Interviewer: A phenylalanine sits among charged residues on a strand of our target, an acyl-CoA thioester hydrolase from the Bacteroidota/Chlorobiota group. The binder is an antibody Fv.

Target: MKSHETFVKVRYAETDQMGVVYHGNYPQYLEIARIDWLDSLGVSYKNMEEEGIMLPVFELNLKYHKPITFDENIRIETRLRELPNVKIIFDYIIFNETGEKVTSATSTLVFMDSKTRKPIRCPKYIHEKLEG

Starting design: VH: DVQLQESGPSLVKPSQTLSLTCSVTGDSITRRLWSWIRKFPGNRLEYMGYVTGRGVTYYNPSLKSRISITRDTSKNQYYLDLNSVTTEDTATYYCANNKGDYWGQGTLVTVSA VL: DIVLTQSPATLSVTPGNSVSLSCRASQSIDEQLHWYQQKSHESPRLLIKYGSMRESGIPSRFRGRGRGTRFRLSINSVETEDFGMYFCQQGDSAPYTFGGGTKLEIK

In silico complex, binder last:
């Protein structure tokens, strides 16, 4: 399975009084990277939602190795841990501009039917694109 | 589907600037991180640096201020400039995406008087 | 810089036998270790990412394992097309350094 690289510029609003990104703002970087990863394989969140499939976050784990600051261009490497069943698991590494690993993370999401609000297996057409 | 091809001179004189072009087809260079890597005689590989689709760069400190990596999104190309070369810069130069799944064929550049 | 030490430098094997190549990092790189094959007159070919994740189209006889500082690439039942150079690369922190390589050659 392929990894994908996403670039995000850290904005002032994301930093705290100490001049570093507040720890609570990291999930939005991961979301940008996850959506970008899926888009690169032709899997659109918007299209999934239009088809009645939701992908809510079940679990999120972050490790903060080094701070990041305003105006840095961070690089997020995203990979799919394994082909999904009901859950899809992404692993992330964030690098700063000097190429140092600053954050590692894992997100677990659940495929859900938006009408029944019950977990479902990864739809076949999505699973095939992820096998890619 | 994605293809990379290096082009440029095969012979460069000491003290001159080595300039190479990587032409990318099958994807937009704005979508990936693009690297230069060289292989010395004796099979030692050196990671030289990268440029992002937005133009952010990283350079190996071992190359210090001698290296410049740029890109031209309209031509879908990215470039290596290595200044003040010596015979120690003789190597096969590769362009590759940073993930490492797409590589150019490599171009041998000899630095010789 | 993170130093990757590959061993052995040369490995002679009869086709059909299995081999194991070693890569040791000077500090923990977690699972950020990638393996490449390079045959004569070819560009490097990515085999394994993140220590153990086989790239698309790579035969199952190639297996990677390891985490932290010690990594191995195994090739079950070596085939004639497998001879060439093998390099590890770390993806933990730039510069993304390579090991010195292991030459796999016919016995």
């Amino acid at each position: 399975m392929k990894s994908h690289e996403t670039f995000v510029k850290v904005r002032y609003a994301e930093t705290d009084q100490m001049g570093v990104v507040y720890h609570g703002n990291y999930p939005q970087y991961l979301e940008i990277a996850r959506i970008d990863w899926l888009d690169s394989l032709g899997v659109s969140y918007k299209n999934m939602e239009e088809e009645g499939i939701m992908l809510p976050v079940f679990e999120l784990n972050l490790k903060y190795h080094k701070p990041i600051t305003f105006d840095e261009n961070i690089r997020i490497e995203t990979r799919l841990r394994e082909l999904p069943n009901v859950k899809i698991i992404f692993d992330y590494i964030i690098f700063n501009e000097t190429g140092e690993k600053v954050t590692s993370a894992t997100s677990t999401l659940v495929f859900m039917d938006s009408k029944t609000r019950k977990p479902i297996r990864c739809p076949k057409y999505i699973h095939e694109k992820l096998e890619g | 589907d994605v293809q990379l091809q290096e082009s440029g001179p095969s012979l460069v004189k000491p003290s001159q600037t080595l300039s190479l072009t990587c032409s990318v087809t099958g994807d937009s260079i704005t979508r990936r991180l693009w690297s230069w890597i060289r292989k010395f005689p004796g099979n030692r590989l050196e990671y030289m640096g990268y440029v992002t689709g937005r133009g952010v760069t990283y350079y190996n400190p071992s190359l210090k201020s001698r290296i410049s990596i740029t890109r031209d999104t309209s031509k879908n190309q990215y470039y290596l400039d290595l200044n003040s070369v010596t015979t120690e810069d003789t190597a096969t130069y590769y362009c590759a995406n940073n993930k490492g799944d797409y590589w150019g064929q490599g171009t041998l550049v000899t630095v010789s008087a | 810089d993170i130093v990757l030490t590959q061993s052995p430098a040369t490995l002679s094997v009869t086709p059909g036998n299995s081999v194991s190549l070693s890569c040791r990092a000077s500090q923990s790189i977690d699972e950020q270790l990638h393996w490449y094959q390079q045959k004569s007159h070819e560009s490097p070919r990515l085999l394994i990412k993140y220590g153990s994740m086989r790239e698309s189209g790579i035969p199952s006889r190639f297996r990677g394992r390891g985490r932290g500082t010690r990594f191995r690439l195994s090739i079950n039942s070596v085939e004639t097309e497998d001879f060439g150079m093998y390099f590890c690369q770390q993806g933990d922190s730039a510069p993304y350094t390579f090991g010195g390589g292991t030459k796999l050659e016919i016995k």

Designer: That is target Phe7, with numbering sequential along each chain. Every structure and binding verdict here is computed, not measured.

Interviewer: Light-chain Glu31 forms a salt bridge with target Arg79, while light-chain Tyr50 hydrogen-bonds to Glu77 and rests against Ser3 and Arg79. Will light-chain E31V+Y50S give stronger predicted engagement?

Designer: No, weaker, so the parent sequence stays. The candidate has no reliable pose. Shedding both a charge partner and a ring probably leaves Arg79 poorly supported.

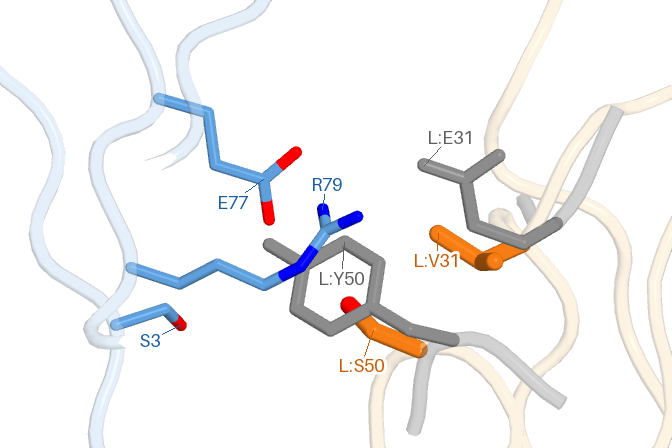
Light-chain E31V+Y50S near target Ser3, Glu77 and Arg79, with old side chains gray, new ones orange and target residues blue. Here and below, any dashes link polar atoms that lie close in one sampled model; only those that persist from model to model count as bonds in the text.

Interviewer: Heavy-chain Thr52 contacts target Phe7, and heavy-chain Arg54 grazes Lys9 and Asn73. Is predicted binding better with heavy-chain T52W+R54V?

Designer: Yes, far better, and this becomes the parent sequence. The tryptophan spans target Phe7, Asn73, Ile74 and Arg75, while the valine only brushes Asn73. Heavy-chain Tyr50 gains a hydrogen bond to the target's Gly99 backbone. The broad ring plausibly buries more surface, though removing a positive charge near Lys9 may also help.

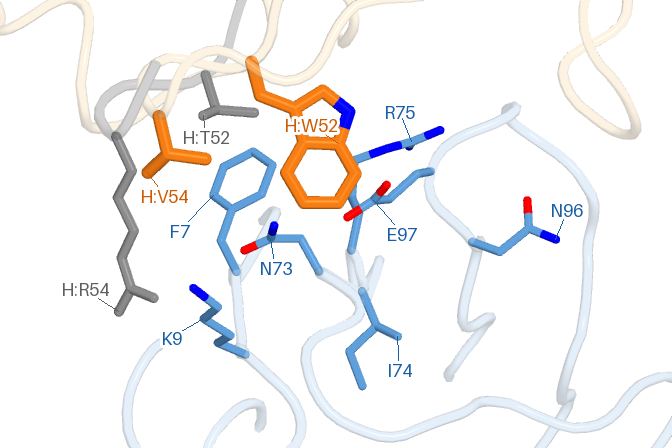
Heavy-chain T52W+R54V around target Phe7, Lys9, Asn73, Ile74 and Arg75.

Interviewer: Heavy-chain Tyr58 lies against target Thr98, and light-chain Tyr50 bonds to Glu77. How would heavy-chain Y58P + light-chain Y50E change modelled engagement?

Designer: It weakens sharply, leaving no trustworthy pose. Glutamate may repel target Glu77, and proline may distort its own strand.

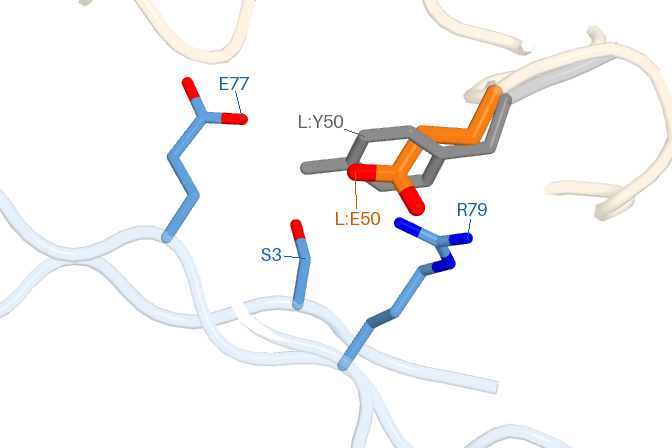
Light-chain Y50E, overlaid on the earlier pose, near target Ser3, Glu77 and Arg79.

Interviewer: Heavy-chain Trp52 covers the target's Phe7 patch, and light-chain Glu31 pairs with Arg79. True or false: heavy-chain W52L + light-chain E31W weakens predicted binding.

Designer: True. Leucine keeps target Phe7 and Asn73 but misses Ile74 and Arg75. The new tryptophan lies across target Arg79, Asp91, Tyr92 and Ile93, apparently without making up for the lost ring and salt bridge.

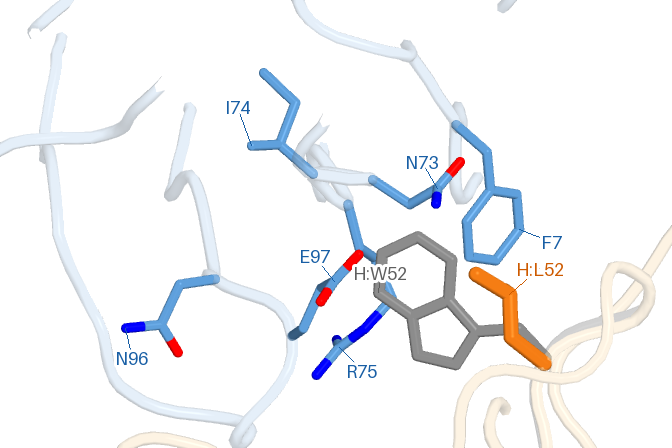
Heavy-chain W52L beside target Phe7, Asn73, Ile74 and Arg75.

Interviewer: In the light chain, Glu31 pairs with target Arg79, Gln32 contacts Ile93, Met53 contacts Met1 and Arg79, and Ser93 skims Gly99. Imagine light-chain E31D+Q32L+M53E+S93N. How would predicted affinity compare?

Designer: It is higher, and all are carried forward. Aspartate keeps the salt bridge, leucine brushes target Lys101, glutamate hydrogen-bonds to the Met1 backbone, and asparagine meets Glu100. The added polar contacts may help, but no single replacement can take the credit.

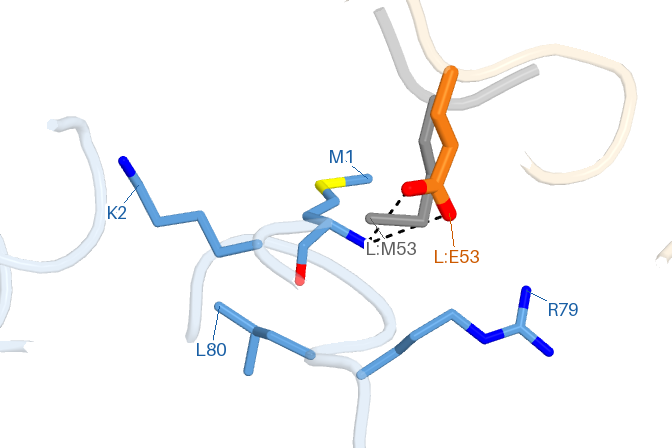
Light-chain M53E near target Met1, Lys2 and Arg79.

Interviewer: Heavy-chain Tyr58 touches target Thr98, while light-chain Asp31, Tyr50 and Asp92 engage Arg79, Glu77 and Lys101 respectively. Will heavy-chain Y58E + light-chain D31G+Y50H+D92A strengthen predicted engagement?

Designer: No, it is much weaker. Glutamate still reaches target Thr98 and histidine still bonds to Glu77. But glycine loses Arg79, and alanine holds Lys101 only through the backbone. Losing these salt bridges together may contribute.

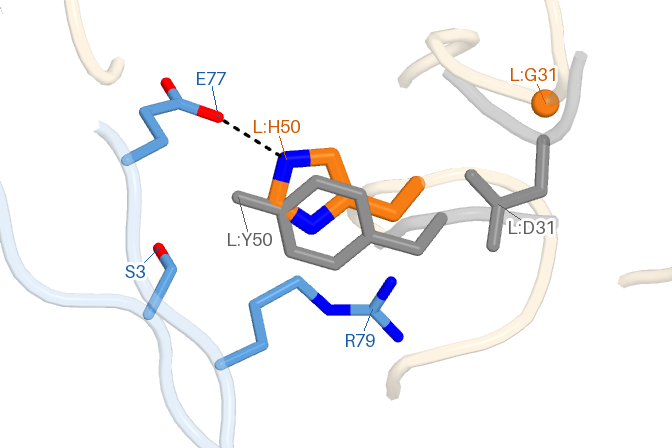
Light-chain D31G+Y50H near target Ser3, Glu77 and Arg79.

Interviewer: Heavy-chain Arg31 grazes target Phe7, which heavy-chain Trp52 covers. Light-chain Tyr50 bonds to Glu77, and light-chain Gly91 skims Phe95. Is modelled binding better with heavy-chain R31F+W52G + light-chain Y50R+G91A?

Designer: No, far worse, and the placement is uncertain. Stripping an aromatic contact from each chain is a likely cause.

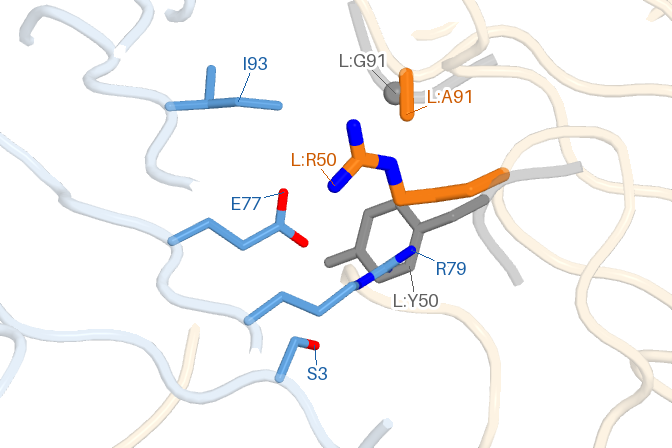
Light-chain Y50R+G91A near target Ser3, Glu77, Arg79 and Ile93.

Interviewer: Light-chain Glu53 bonds to the target's Met1 backbone, and light-chain Gly91 sits near Phe95. How would light-chain E53D+G91P change predicted engagement?

Designer: It weakens. Aspartate makes no lasting contact, proline only grazes target Phe95, and light-chain Tyr50 loses Ser3. Since the Met1 bond is peripheral, I suspect proline constraining the loop, without proof.

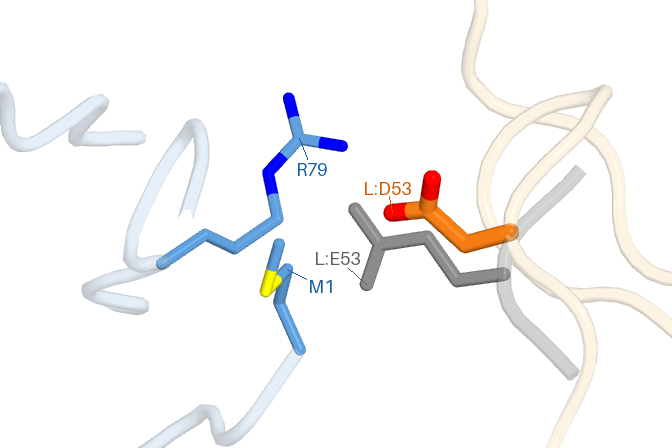
Light-chain E53D near target Met1 and Arg79.

Interviewer: Heavy-chain Arg31 brushes target Phe7, and heavy-chain Lys99 bonds to the Ser3 backbone and contacts Glu5. True or false: heavy-chain R31S+K99P weakens predicted binding.

Designer: False, it strengthens, giving a new parent sequence. Serine lightly touches target Glu5 and Phe7, and proline skims Glu77. Heavy-chain Leu33 gains a backbone hydrogen bond to Glu5, and heavy-chain Tyr50 settles against target Gly99. The new side chains touch little, so the benefit may come from how the loops sit.

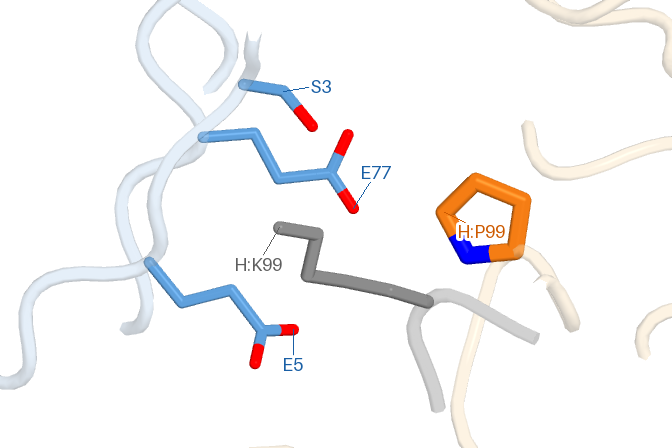
Heavy-chain K99P near target Ser3, Glu5 and Glu77.

Interviewer: Heavy-chain Arg32 grazes target Glu5 and Phe7. Light-chain Asp31 pairs with Arg79, light-chain Leu32 contacts Ile93, and light-chain Gly91 skims Phe95. Imagine heavy-chain R32K + light-chain D31L+L32E+G91S. Where would predicted affinity land?

Designer: Lower. The new leucine gives up the target Arg79 salt bridge, and the glutamate approaches Glu77, where like charges probably repel. Light-chain Asp30 also loses its Lys101 pairing, and heavy-chain Leu33 its Glu5 bond.

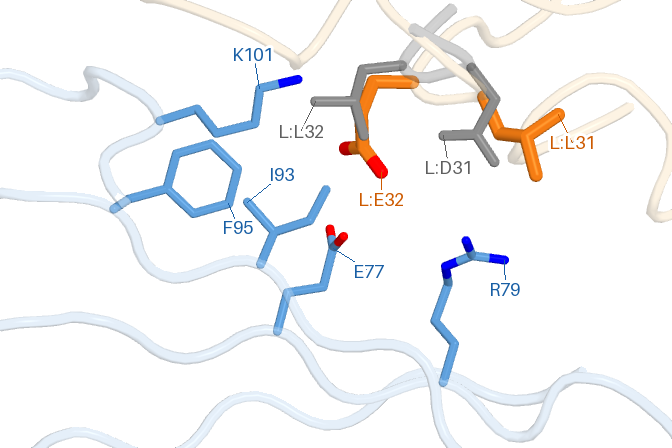
Light-chain D31L+L32E near target Glu77, Arg79, Ile93 and Lys101.

Interviewer: Light-chain Asp31 pairs with target Arg79, and light-chain Lys49, in the framework, brushes Met1 and Ser3. Will light-chain D31Y+K49H give stronger modelled engagement?

Designer: No, about the same, so the parent sequence stands. Histidine remains marginal, tyrosine leans on target Ile93, and light-chain Asp30 loses Lys101. New packing may offset the lost salt bridges, so the Arg79 pairing looks replaceable.

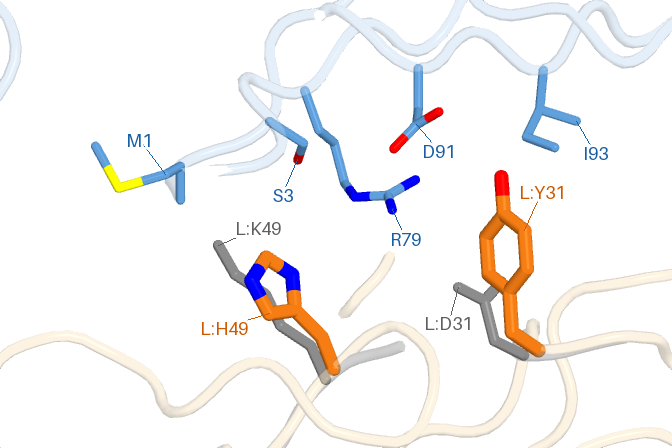
Light-chain D31Y+K49H near target Met1, Ser3, Arg79 and Ile93.

Interviewer: Heavy-chain Arg32 grazes target Glu5 and Phe7, and heavy-chain Trp52 covers the Phe7 patch. Light-chain Asp30 pairs with Lys101, and light-chain Ala94 bonds backbone to backbone with Gly99. Is predicted binding better with heavy-chain R32N+W52D + light-chain D30E+A94L?

Designer: No, much worse, with no dependable pose. Aspartate cannot offer the tryptophan's broad surface, and leucine may crowd target Gly99.

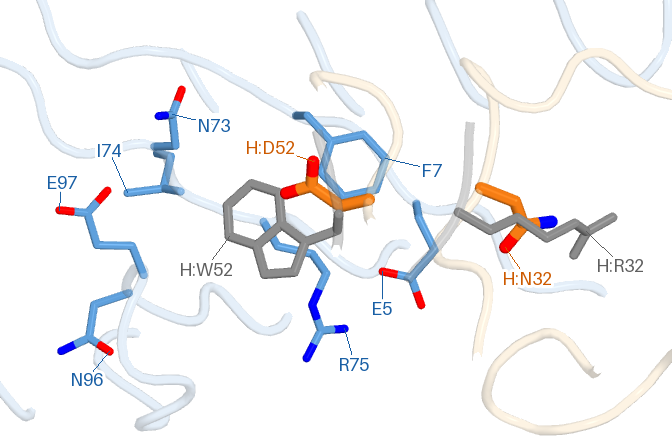
Heavy-chain R32N+W52D near target Glu5, Phe7, Asn73 and Arg75.

Interviewer: Heavy-chain Ser31 skims target Glu5 and Phe7, and heavy-chain Tyr58 contacts Thr98. Light-chain Glu53 now only brushes Met1 and Arg79, while light-chain Asp92 holds Lys101 by charge and backbone. How would heavy-chain S31R+Y58G + light-chain E53M+D92Y change predicted engagement?

Designer: It is essentially unchanged, and none is kept. Arginine stays peripheral and glycine loses target Thr98, but methionine rests on Met1 and Arg79. Tyrosine lies along Lys101, preserving the backbone bond. Gains may balance losses, and neither the old ring nor that salt bridge seems indispensable.

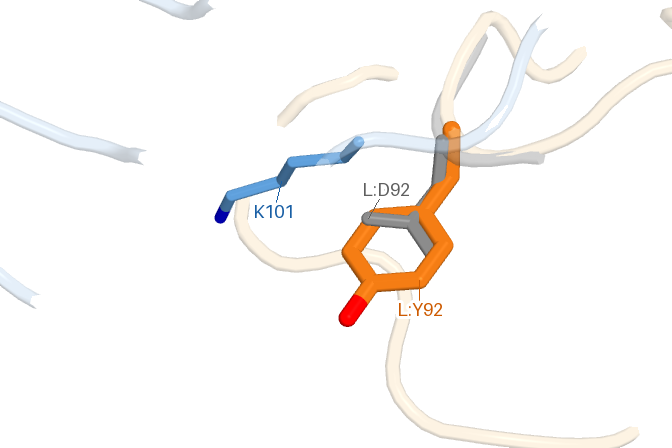
Light-chain D92Y beside target Lys101.

Interviewer: Light-chain Glu53 grazes target Met1 and Arg79, while light-chain Tyr96 hydrogen-bonds to Arg75 and the Gly99 backbone. True or false: light-chain E53Q+Y96S weakens predicted binding.

Designer: True, greatly, and no pose is convincing. Serine is probably too short to link target Arg75 and Gly99, which seems a likelier cause than the mild change at the rim.

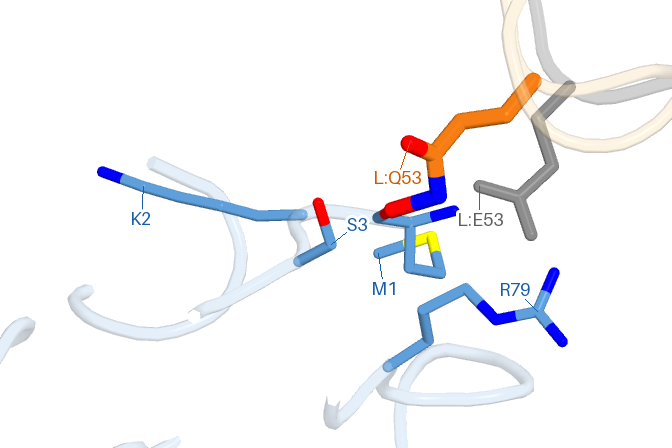
Light-chain E53Q near target Met1, Ser3 and Arg79.

Interviewer: Heavy-chain Gly53 skims target Phe7, and heavy-chain Tyr58 rests on Thr98. Imagine heavy-chain G53P+Y58R. How would computed affinity compare?

Designer: It is far lower. Proline presses against target Phe7 and arginine keeps Thr98, while heavy-chain Tyr50 and Val56 lose their packing against Gly99 and Asn73. Other contacts appear, so the size of the drop is unexplained, though proline may reshape the loop.

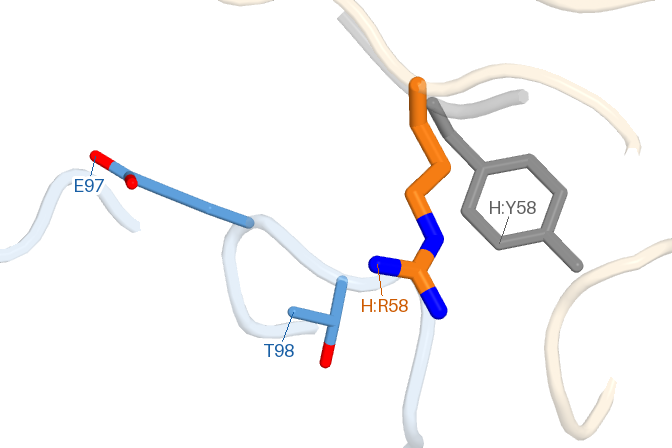
Heavy-chain Y58R near target Glu97 and Thr98.

Interviewer: Heavy-chain Leu33 contacts target Arg75 and bonds to Glu5. Light-chain Asp31 pairs with Arg79, light-chain Gly91 skims Phe95, and light-chain Tyr96 links Arg75 and Gly99. Will heavy-chain L33V + light-chain D31S+G91L+Y96F strengthen predicted engagement?

Designer: No, it is weaker. Valine keeps target Arg75 but loses Glu5, serine loses Arg79, and leucine hardly reaches Phe95. Phenylalanine lacks the hydroxyl and merely brushes Arg75 and Gly99. The missing polar bonds probably add up.

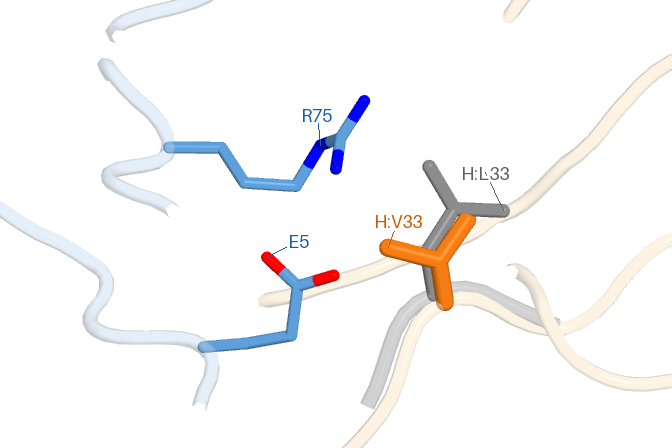
Heavy-chain L33V near target Glu5 and Arg75.

Interviewer: Heavy-chain Leu33 meets target Glu5 and Arg75, and light-chain Ala94 sits against Gly99. Is modelled binding better with heavy-chain L33Q + light-chain A94Y?

Designer: No, far worse, with no credible pose. Tyrosine may be too bulky for that close backbone approach, or glutamine may pack poorly against target Arg75.

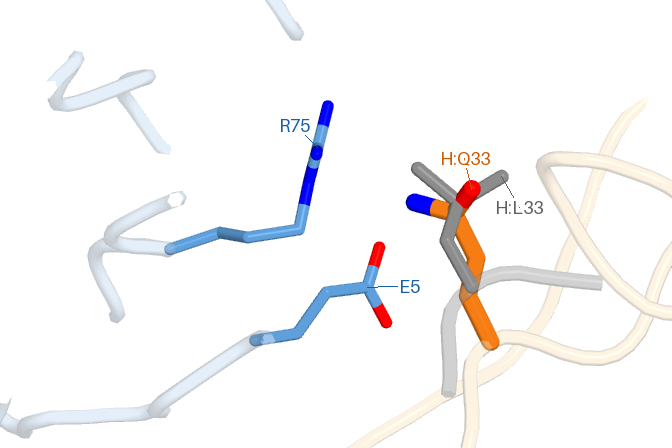
Heavy-chain L33Q near target Glu5 and Arg75.

Interviewer: Which design comes out best overall?

Designer: The one carrying heavy-chain R31S+T52W+R54V+K99P and light-chain E31D+Q32L+M53E+S93N. It has a confidently modelled interface and is predicted to bind far better than the start.

Final design: VH: DVQLQESGPSLVKPSQTLSLTCSVTGDSITSRLWSWIRKFPGNRLEYMGYVWGVGVTYYNPSLKSRISITRDTSKNQYYLDLNSVTTEDTATYYCANNPGDYWGQGTLVTVSA VL: DIVLTQSPATLSVTPGNSVSLSCRASQSIDDLLHWYQQKSHESPRLLIKYGSERESGIPSRFRGRGRGTRFRLSINSVETEDFGMYFCQQGDNAPYTFGGGTKLEIK

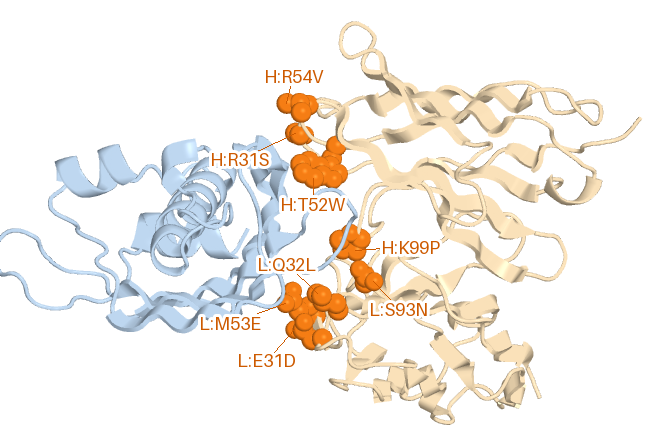
The final complex, with the target pale blue, the binder pale orange and side chains that differ from the start as orange spheres.

Interviewer: What does this target want from a binder?

Designer: The predictions favor a broad aromatic, heavy-chain Trp52, over target Phe7, Asn73, Ile74 and Arg75, with nonpolar heavy-chain Leu33 also against Arg75. They favor tyrosines that both pack and hydrogen-bond: light-chain Tyr50 at Glu77 and Arg79, light-chain Tyr96 at Arg75 and Gly99, and heavy-chain Tyr50 along the Gly99 loop. Light-chain Asp30, Asp31 and Asp92 complement target Lys101 and Arg79, although tyrosine appears tolerable at the latter two positions.

Light-chain Ala94 and Gly91 seem best left small, as does heavy-chain Gly53. Avoid acids beside target Glu77, shrinking the central aromatics, and removing polar contacts without adding packing. Because replacements always come in groups here, each of these preferences remains an inference.